Side-chain replacements in a minibinder against a halobacterial CBS domain protein

The target, a CBS domain-containing protein from Halobacteria: MTVDQIAREDVVTAPRNEDATAVAERMAEADVGAVVITRDGEPAGIVTDRQIATSVGTNGGIERLDAVDLMTEDPITVGTDAGLFELVQTFSGAGVRRLPVVDGDGDLVGIVSLDDLLVLLANEFADVGEVLEDQSARF

The starting binder, 64 residues long: DFIRFVIKLIKSSKKIKKYFEKMLKDPKVKEDPELRRIVKRLIQFLELLLKIAYRVLPEEIANQ

This is the structural model for those sequences.
């Protein structure tokens, strides 16, 4: 299993100079929790629903902000050929809920959600655990 | 829902990890450096996965 098998290719994006309100609107319209900010097709940042909510509490909202003002710069990414172990290591080390996926040229081609990954693994590992538990009880 | 799946994942990952830890104690595994390395790497993977799974649980559930 490689990351391209679990990544979503329909990534919601916005340019760096987009109004933060427009970013929030894209997020709501697409029903996603994150928007990837791009420059020349590459990920430059990520804006999350948490950052929007936090801005309401600190700045009186997002009306005066651009994507670049709100985003986390230089997000950690994974390549399309990354395996499951690398993906779990990256999520564990970065402490993030989403990873942009890039191709060999660094172009954004997808996004991986930690939540979707954990659901997938929960289903797969339930069957494996039952088989191994039965084998361990052989005596 | 998502929390139910995470709890399921924790239970399954612990079972699988126990199996591999038991496997490391088998003399045939101890005598095979390549197999021992692979099994240890699988245990490391499960430890990382469990760390992530506990991190995403609500605090009141994780402390049970």

The site is largely helical and hydrophobic. Binder helix 1 lies along the target from Asp115 to Glu133, passing Leu118, Phe125 and Leu132. Binder helix 3 covers Leu84, Phe85, Val88 and their neighbours, and also reaches Leu118 and Phe125. Below, residues numbered 84 and above are the target's, and all others are the binder's. All structures and binding outcomes described here are computed rather than measured.

Trial 1. Phe5Thr + Lys15Ile + Leu48Met gives higher predicted affinity than the starting design. In helix 1, Thr5 keeps Val119 but lets go of Ala122 and Asn123, while Ile15 trades a salt bridge to Glu133 for nonpolar contact with Gly129, Leu132 and Glu133. In helix 3, flexible Met48 reaches beyond Gln89 to Phe85 and Ser92. The broader packing at 15 and 48 may outweigh the losses. All three replacements are carried forward in the best design so far.

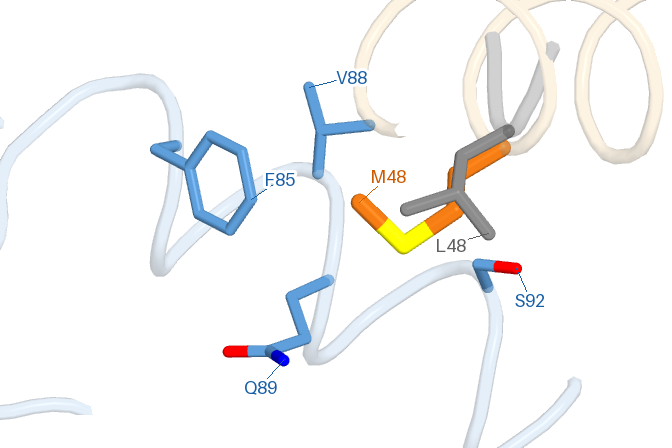
Leu48Met beside Phe85, Val88, Gln89 and Ser92, with the old side chain gray, the new one orange and target residues blue. The close-ups each come from a single predicted structure, whose polar contacts are dashed; the description keeps to bonds found in a majority of the models.

Trial 2. With Leu49Met + Arg55Leu, predicted affinity decreases. Met49 meets Leu121 and Phe125 just as leucine does. Arg55, however, hydrogen-bonds to the backbone of Phe91 and rests against Gly95, whereas Leu55 cannot make that bond and only grazes Arg97. Losing this polar anchor is a plausible cause.

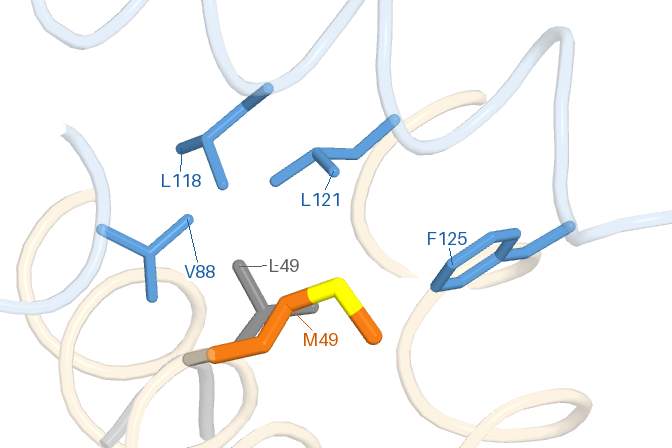
Leu49Met with Val88, Leu118, Leu121 and Phe125.

Trial 3. Phe2Asp + Arg41Pro is predicted to diminish binding sharply, and the binder cannot be placed reliably. Phe2 lies against Asp115 and Val119, so aspartate would remove a nonpolar surface and bring like charges together. Arg41 only brushes Phe85, but proline could disrupt helix 3.

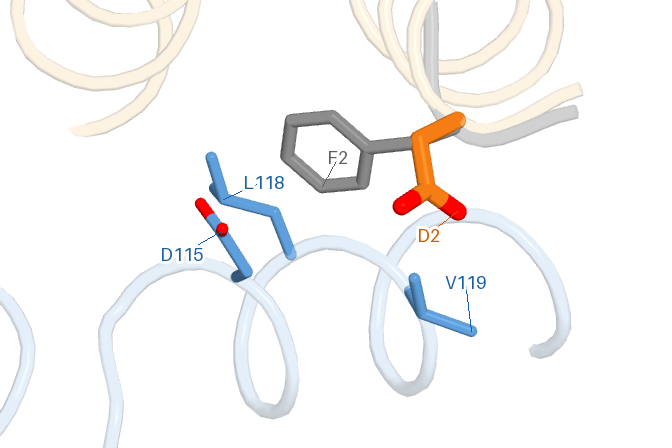
Phe2Asp with Asp115, Leu118 and Val119.

Trial 4. Predicted affinity is much lower for Ser12Ala + Ile16Met + Phe45Tyr. Ala12 and Met16 preserve their predecessors' contacts. Phe45 nestles among Leu84, Phe85, Val88 and Phe125, but Tyr45 retains only Phe85, and neighbouring Leu46 loses Phe125. The added hydroxyl probably fits poorly in this hydrophobic cluster.

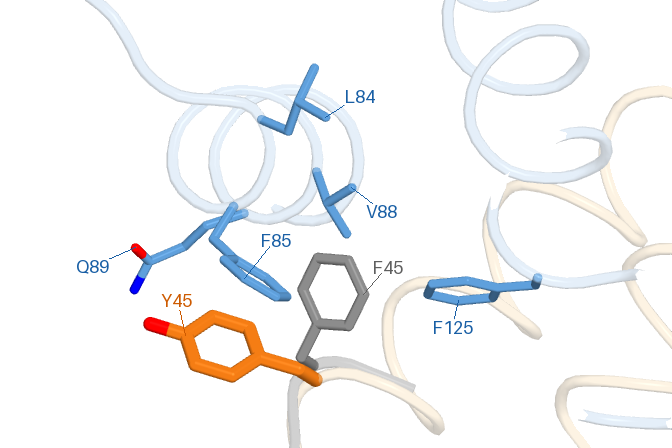
Phe45Tyr with Leu84, Phe85, Val88 and Phe125.

Trial 5. Ser13Asn + Tyr19Met + Arg41Phe greatly decreases predicted affinity. Position 13 remains marginal to Phe125, Met19 still meets Leu132, and Phe41 makes fuller contact with Phe85 than arginine does. These contacts do not explain the loss.

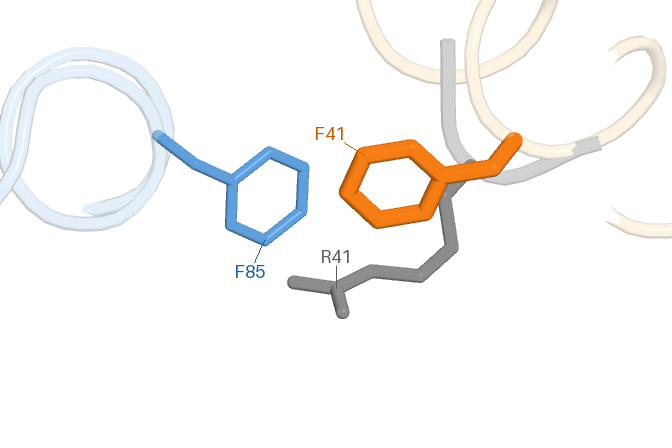
Arg41Phe beside Phe85.

Trial 6. Phe45Met + Leu49Glu + Ala53Tyr gives far lower predicted affinity and no dependable model of the complex. All three lie in helix 3. Methionine removes the ring from the Phe45 cluster, glutamate puts a charge where Leu49 meets Leu121 and Phe125, and tyrosine adds bulk near Leu118. Burying the charge would be especially costly, though any of them could contribute.

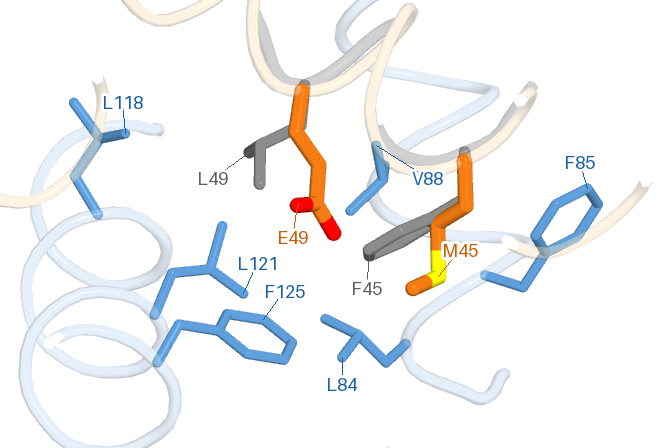
Phe45Met + Leu49Glu with Leu84, Phe85, Val88, Leu121 and Phe125.

Trial 7. Thr5Ile + Ser12Tyr + Gln44Phe leaves predicted affinity about the same. Ile5 keeps Val119, and Phe44 remains peripheral. Tyr12 extends beyond Phe125 to Ala126 and Gly129 and hydrogen-bonds to Glu130, while Lys11 gains a salt bridge to Glu133. Position 12 appears to have room for a large side chain, but the added contacts bring no net benefit. The replacements are not kept.

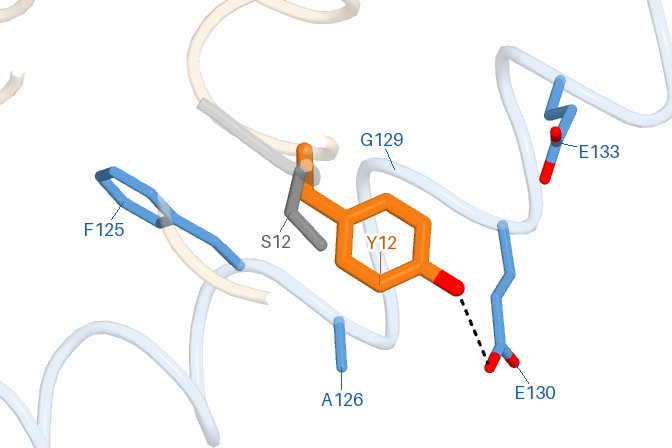
Ser12Tyr with Phe125, Ala126, Gly129 and Glu130.

Trial 8. For Leu9Asn + Tyr19Val + Phe45Leu, predicted affinity decreases steeply, and the binder's position becomes uncertain. Leu9 sits among Leu118, Leu121, Ala122 and Phe125, surroundings that offer little to a polar amide. The other replacements shrink the side chains facing Leu132 and the Phe85 cluster, so several hydrophobic patches may weaken together.

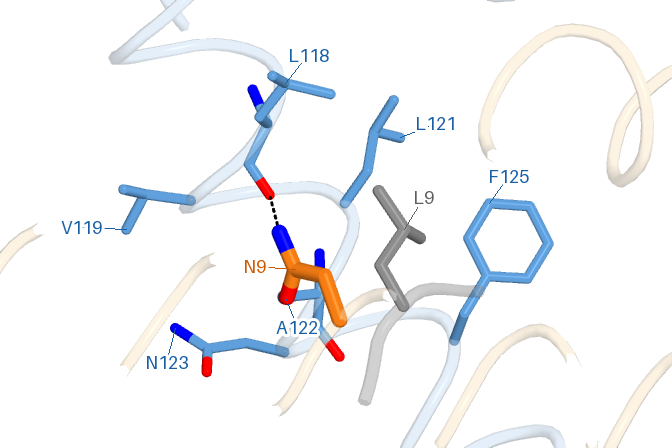
Leu9Asn with Leu118, Leu121, Ala122 and Phe125.

Trial 9. Ser12Val + Arg41Phe + Ile52Thr is predicted to diminish binding. Val12 adds Gly129, and Phe41 settles against Phe85. Ile52 spans Phe91, Ser92, Leu114 and Leu118, but the smaller, more polar threonine reaches only Leu114. An underfilled pocket is a likely explanation, although Phe41 also appears in the loss of trial 5.

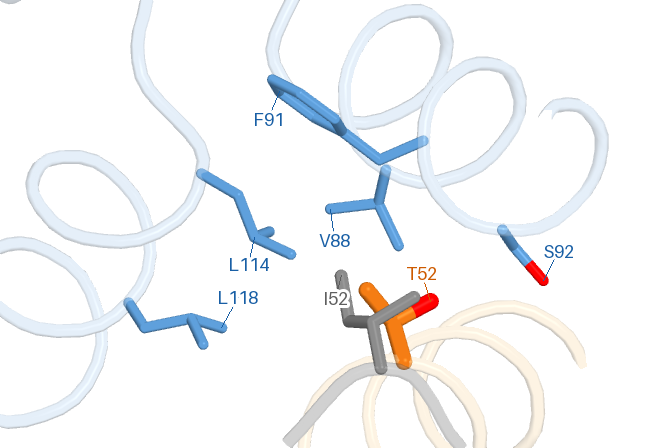
Ile52Thr with Phe91, Ser92, Leu114 and Leu118.

Trial 10. Predicted affinity is lower with Thr5Val + Leu9Phe. Val5 keeps Val119, and Phe9 touches the same residues as Leu9. The contacts give no clear reason, though a rigid ring may fit this pocket less well than leucine.

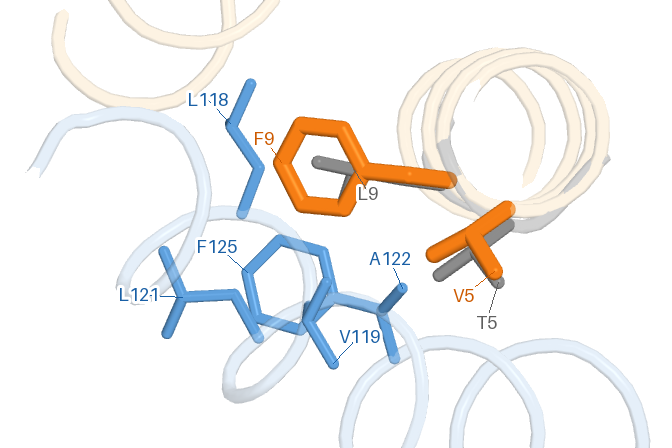
Leu9Phe + Thr5Val with Leu118, Val119, Leu121, Ala122 and Phe125.

Trial 11. Thr5Tyr + Ile16Leu + Leu49Trp decreases predicted affinity markedly, leaving no trustworthy bound arrangement. Tryptophan may be too large for the place Leu49 occupies against Leu121 and Phe125. Tyr5 also adds bulk by Val119, and Leu16 shifts the branch point of a side chain that faces Phe125, Val128 and Leu132.

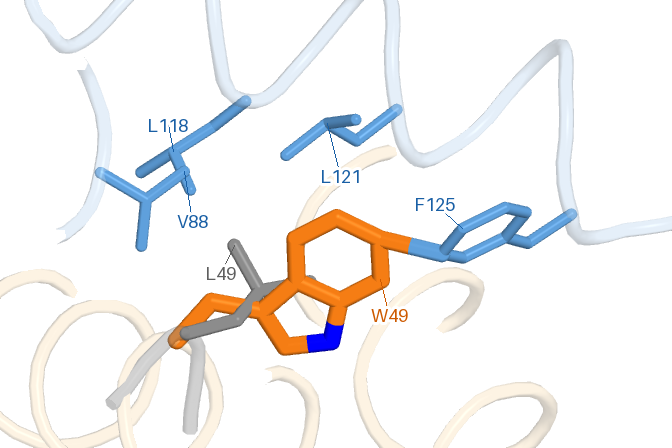
Leu49Trp with Val88, Leu118, Leu121 and Phe125.

Trial 12. Ser12Asn + Ser13Gly leaves predicted affinity essentially unchanged. Asn12 keeps Phe125 and adds Gly129, while Gly13, like serine, scarcely reaches the target. Either both replacements matter little, or glycine's poor helix propensity cancels a gain. The trial 1 design remains the best design so far.

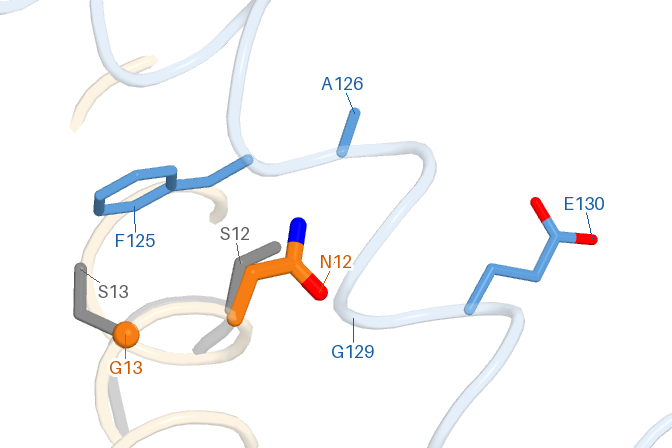
Ser12Asn + Ser13Gly with Phe125, Ala126, Gly129 and Glu130.

Trial 13. Leu9Trp + Ile16Leu + Tyr19Ile is predicted to diminish binding severely, and the model settles on no reliable placement. Tryptophan may overfill the Leu9 pocket between Leu118 and Phe125, consistent with the result for phenylalanine. The other two replacements reshape the surface against Leu132, so the cause cannot be isolated.

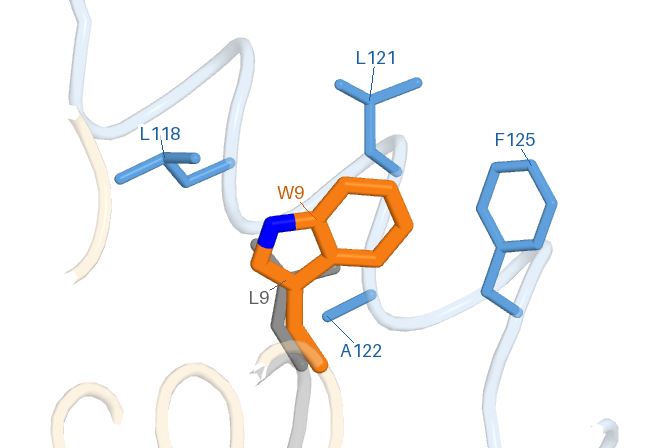
Leu9Trp with Leu118, Leu121, Ala122 and Phe125.

Trial 14. With Phe2Trp + Arg41Tyr, predicted affinity is far lower. Trp2 adds Leu118 to its contacts with Asp115 and Val119, and Tyr41 rests on Phe85. Elsewhere, Met48 loses Ser92, and Val56 loses Arg97 and Leu114. The larger rings may gain local contact at the price of displacing helix 3.

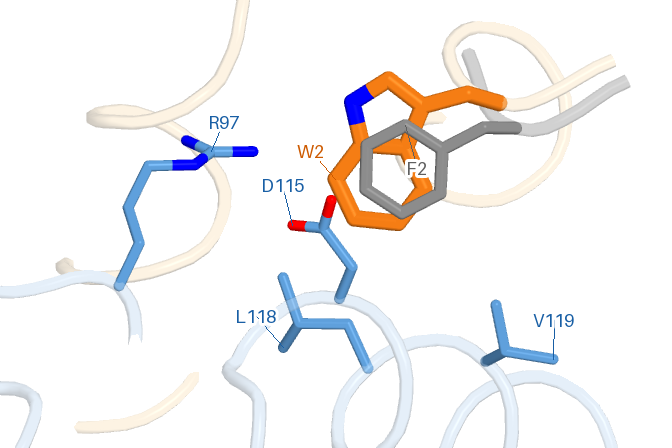
Phe2Trp with Arg97, Asp115, Leu118 and Val119.

Trial 15. Val6Leu + Ser12Asn is predicted to boost binding greatly. Val6 falls just short of proper contact with Leu118, and the longer leucine closes the gap. Asn12 again adds Gly129. Phe2 also gains Leu118, Met48 gains Val88, and Lys11 pairs with Glu133, though Val56 loses Leu114. Since Asn12 brings no net gain in trial 12, Leu6 is the likelier driver, but it is never tested alone. Both replacements enter the best design so far.

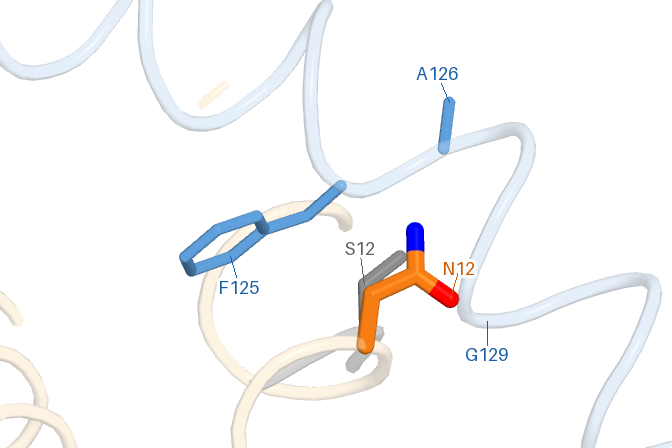
Ser12Asn with Phe125, Ala126 and Gly129.

Trial 16. Against this new design, Phe2Asn + Tyr19Ile + Val56Ile gives much lower predicted affinity, with no credible docked structure. Asparagine removes the ring covering Asp115, Leu118 and Val119, and Ile19 offers Leu132 a smaller surface. Ile56 adds bulk where valine meets Arg97 and Leu118. Lost hydrophobic cover at both ends of helix 1 may be responsible.

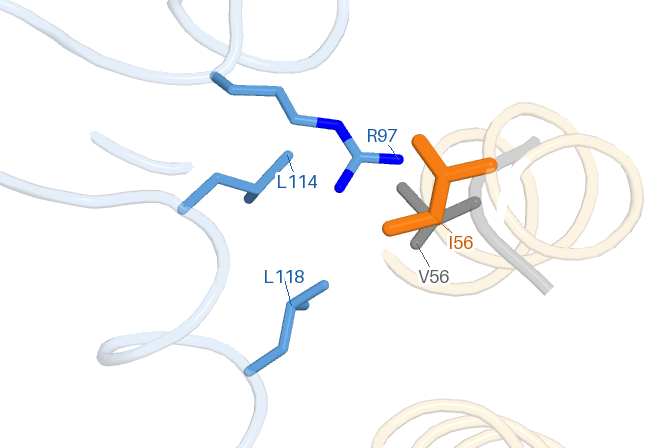
Val56Ile with Arg97, Leu114 and Leu118.

The best design overall comes from trial 15 and carries Phe5Thr + Val6Leu + Ser12Asn + Lys15Ile + Leu48Met. Its interface is modelled with confidence, and its predicted affinity is far higher than at the start.

The final sequence: DFIRTLIKLIKNSKIIKKYFEKMLKDPKVKEDPELRRIVKRLIQFLEMLLKIAYRVLPEEIANQ

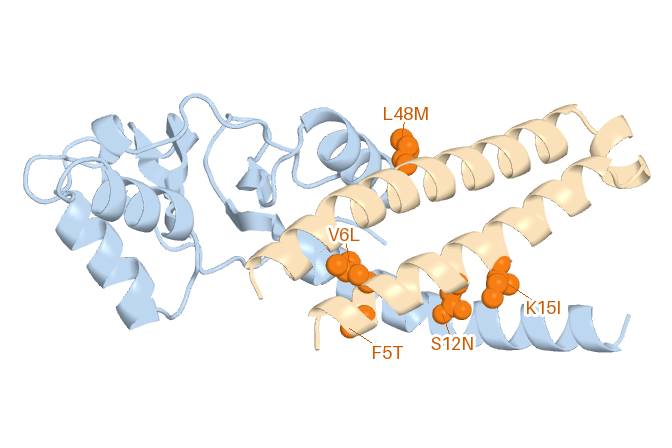
The whole final complex, with the target pale blue, the binder pale orange and side chains that differ from the start as orange spheres.

The predictions favor closely fitted hydrophobic side chains around the target's Leu118 and Phe125, although every inference here rests on combined replacements. On helix 1, this means Phe2 and Leu6 against Leu118, Leu9 in the adjoining pocket, and Ile15, Ile16 and Tyr19 around Leu132. Position 12 accepts varied sizes. On helix 3, the favored set is Phe45 and Met48 by Phe85 and Val88, Leu49 against Leu121 and Phe125, and Ile52 between Phe91 and Leu118. Polar groups belong at the rim, where Arg55 bonds to the Phe91 backbone, Lys11 pairs with Glu133, and Glu59 and Glu60 pair with Arg97.

The predictions argue against polar or charged replacements at 2, 9, 45, 49 and 52, and against larger rings at 2, 9 and 49. Every trial that replaces Tyr19 or Arg41 also fares worse. Closing a small gap with a modestly longer side chain appears more promising than adding bulk simply to touch more of the target.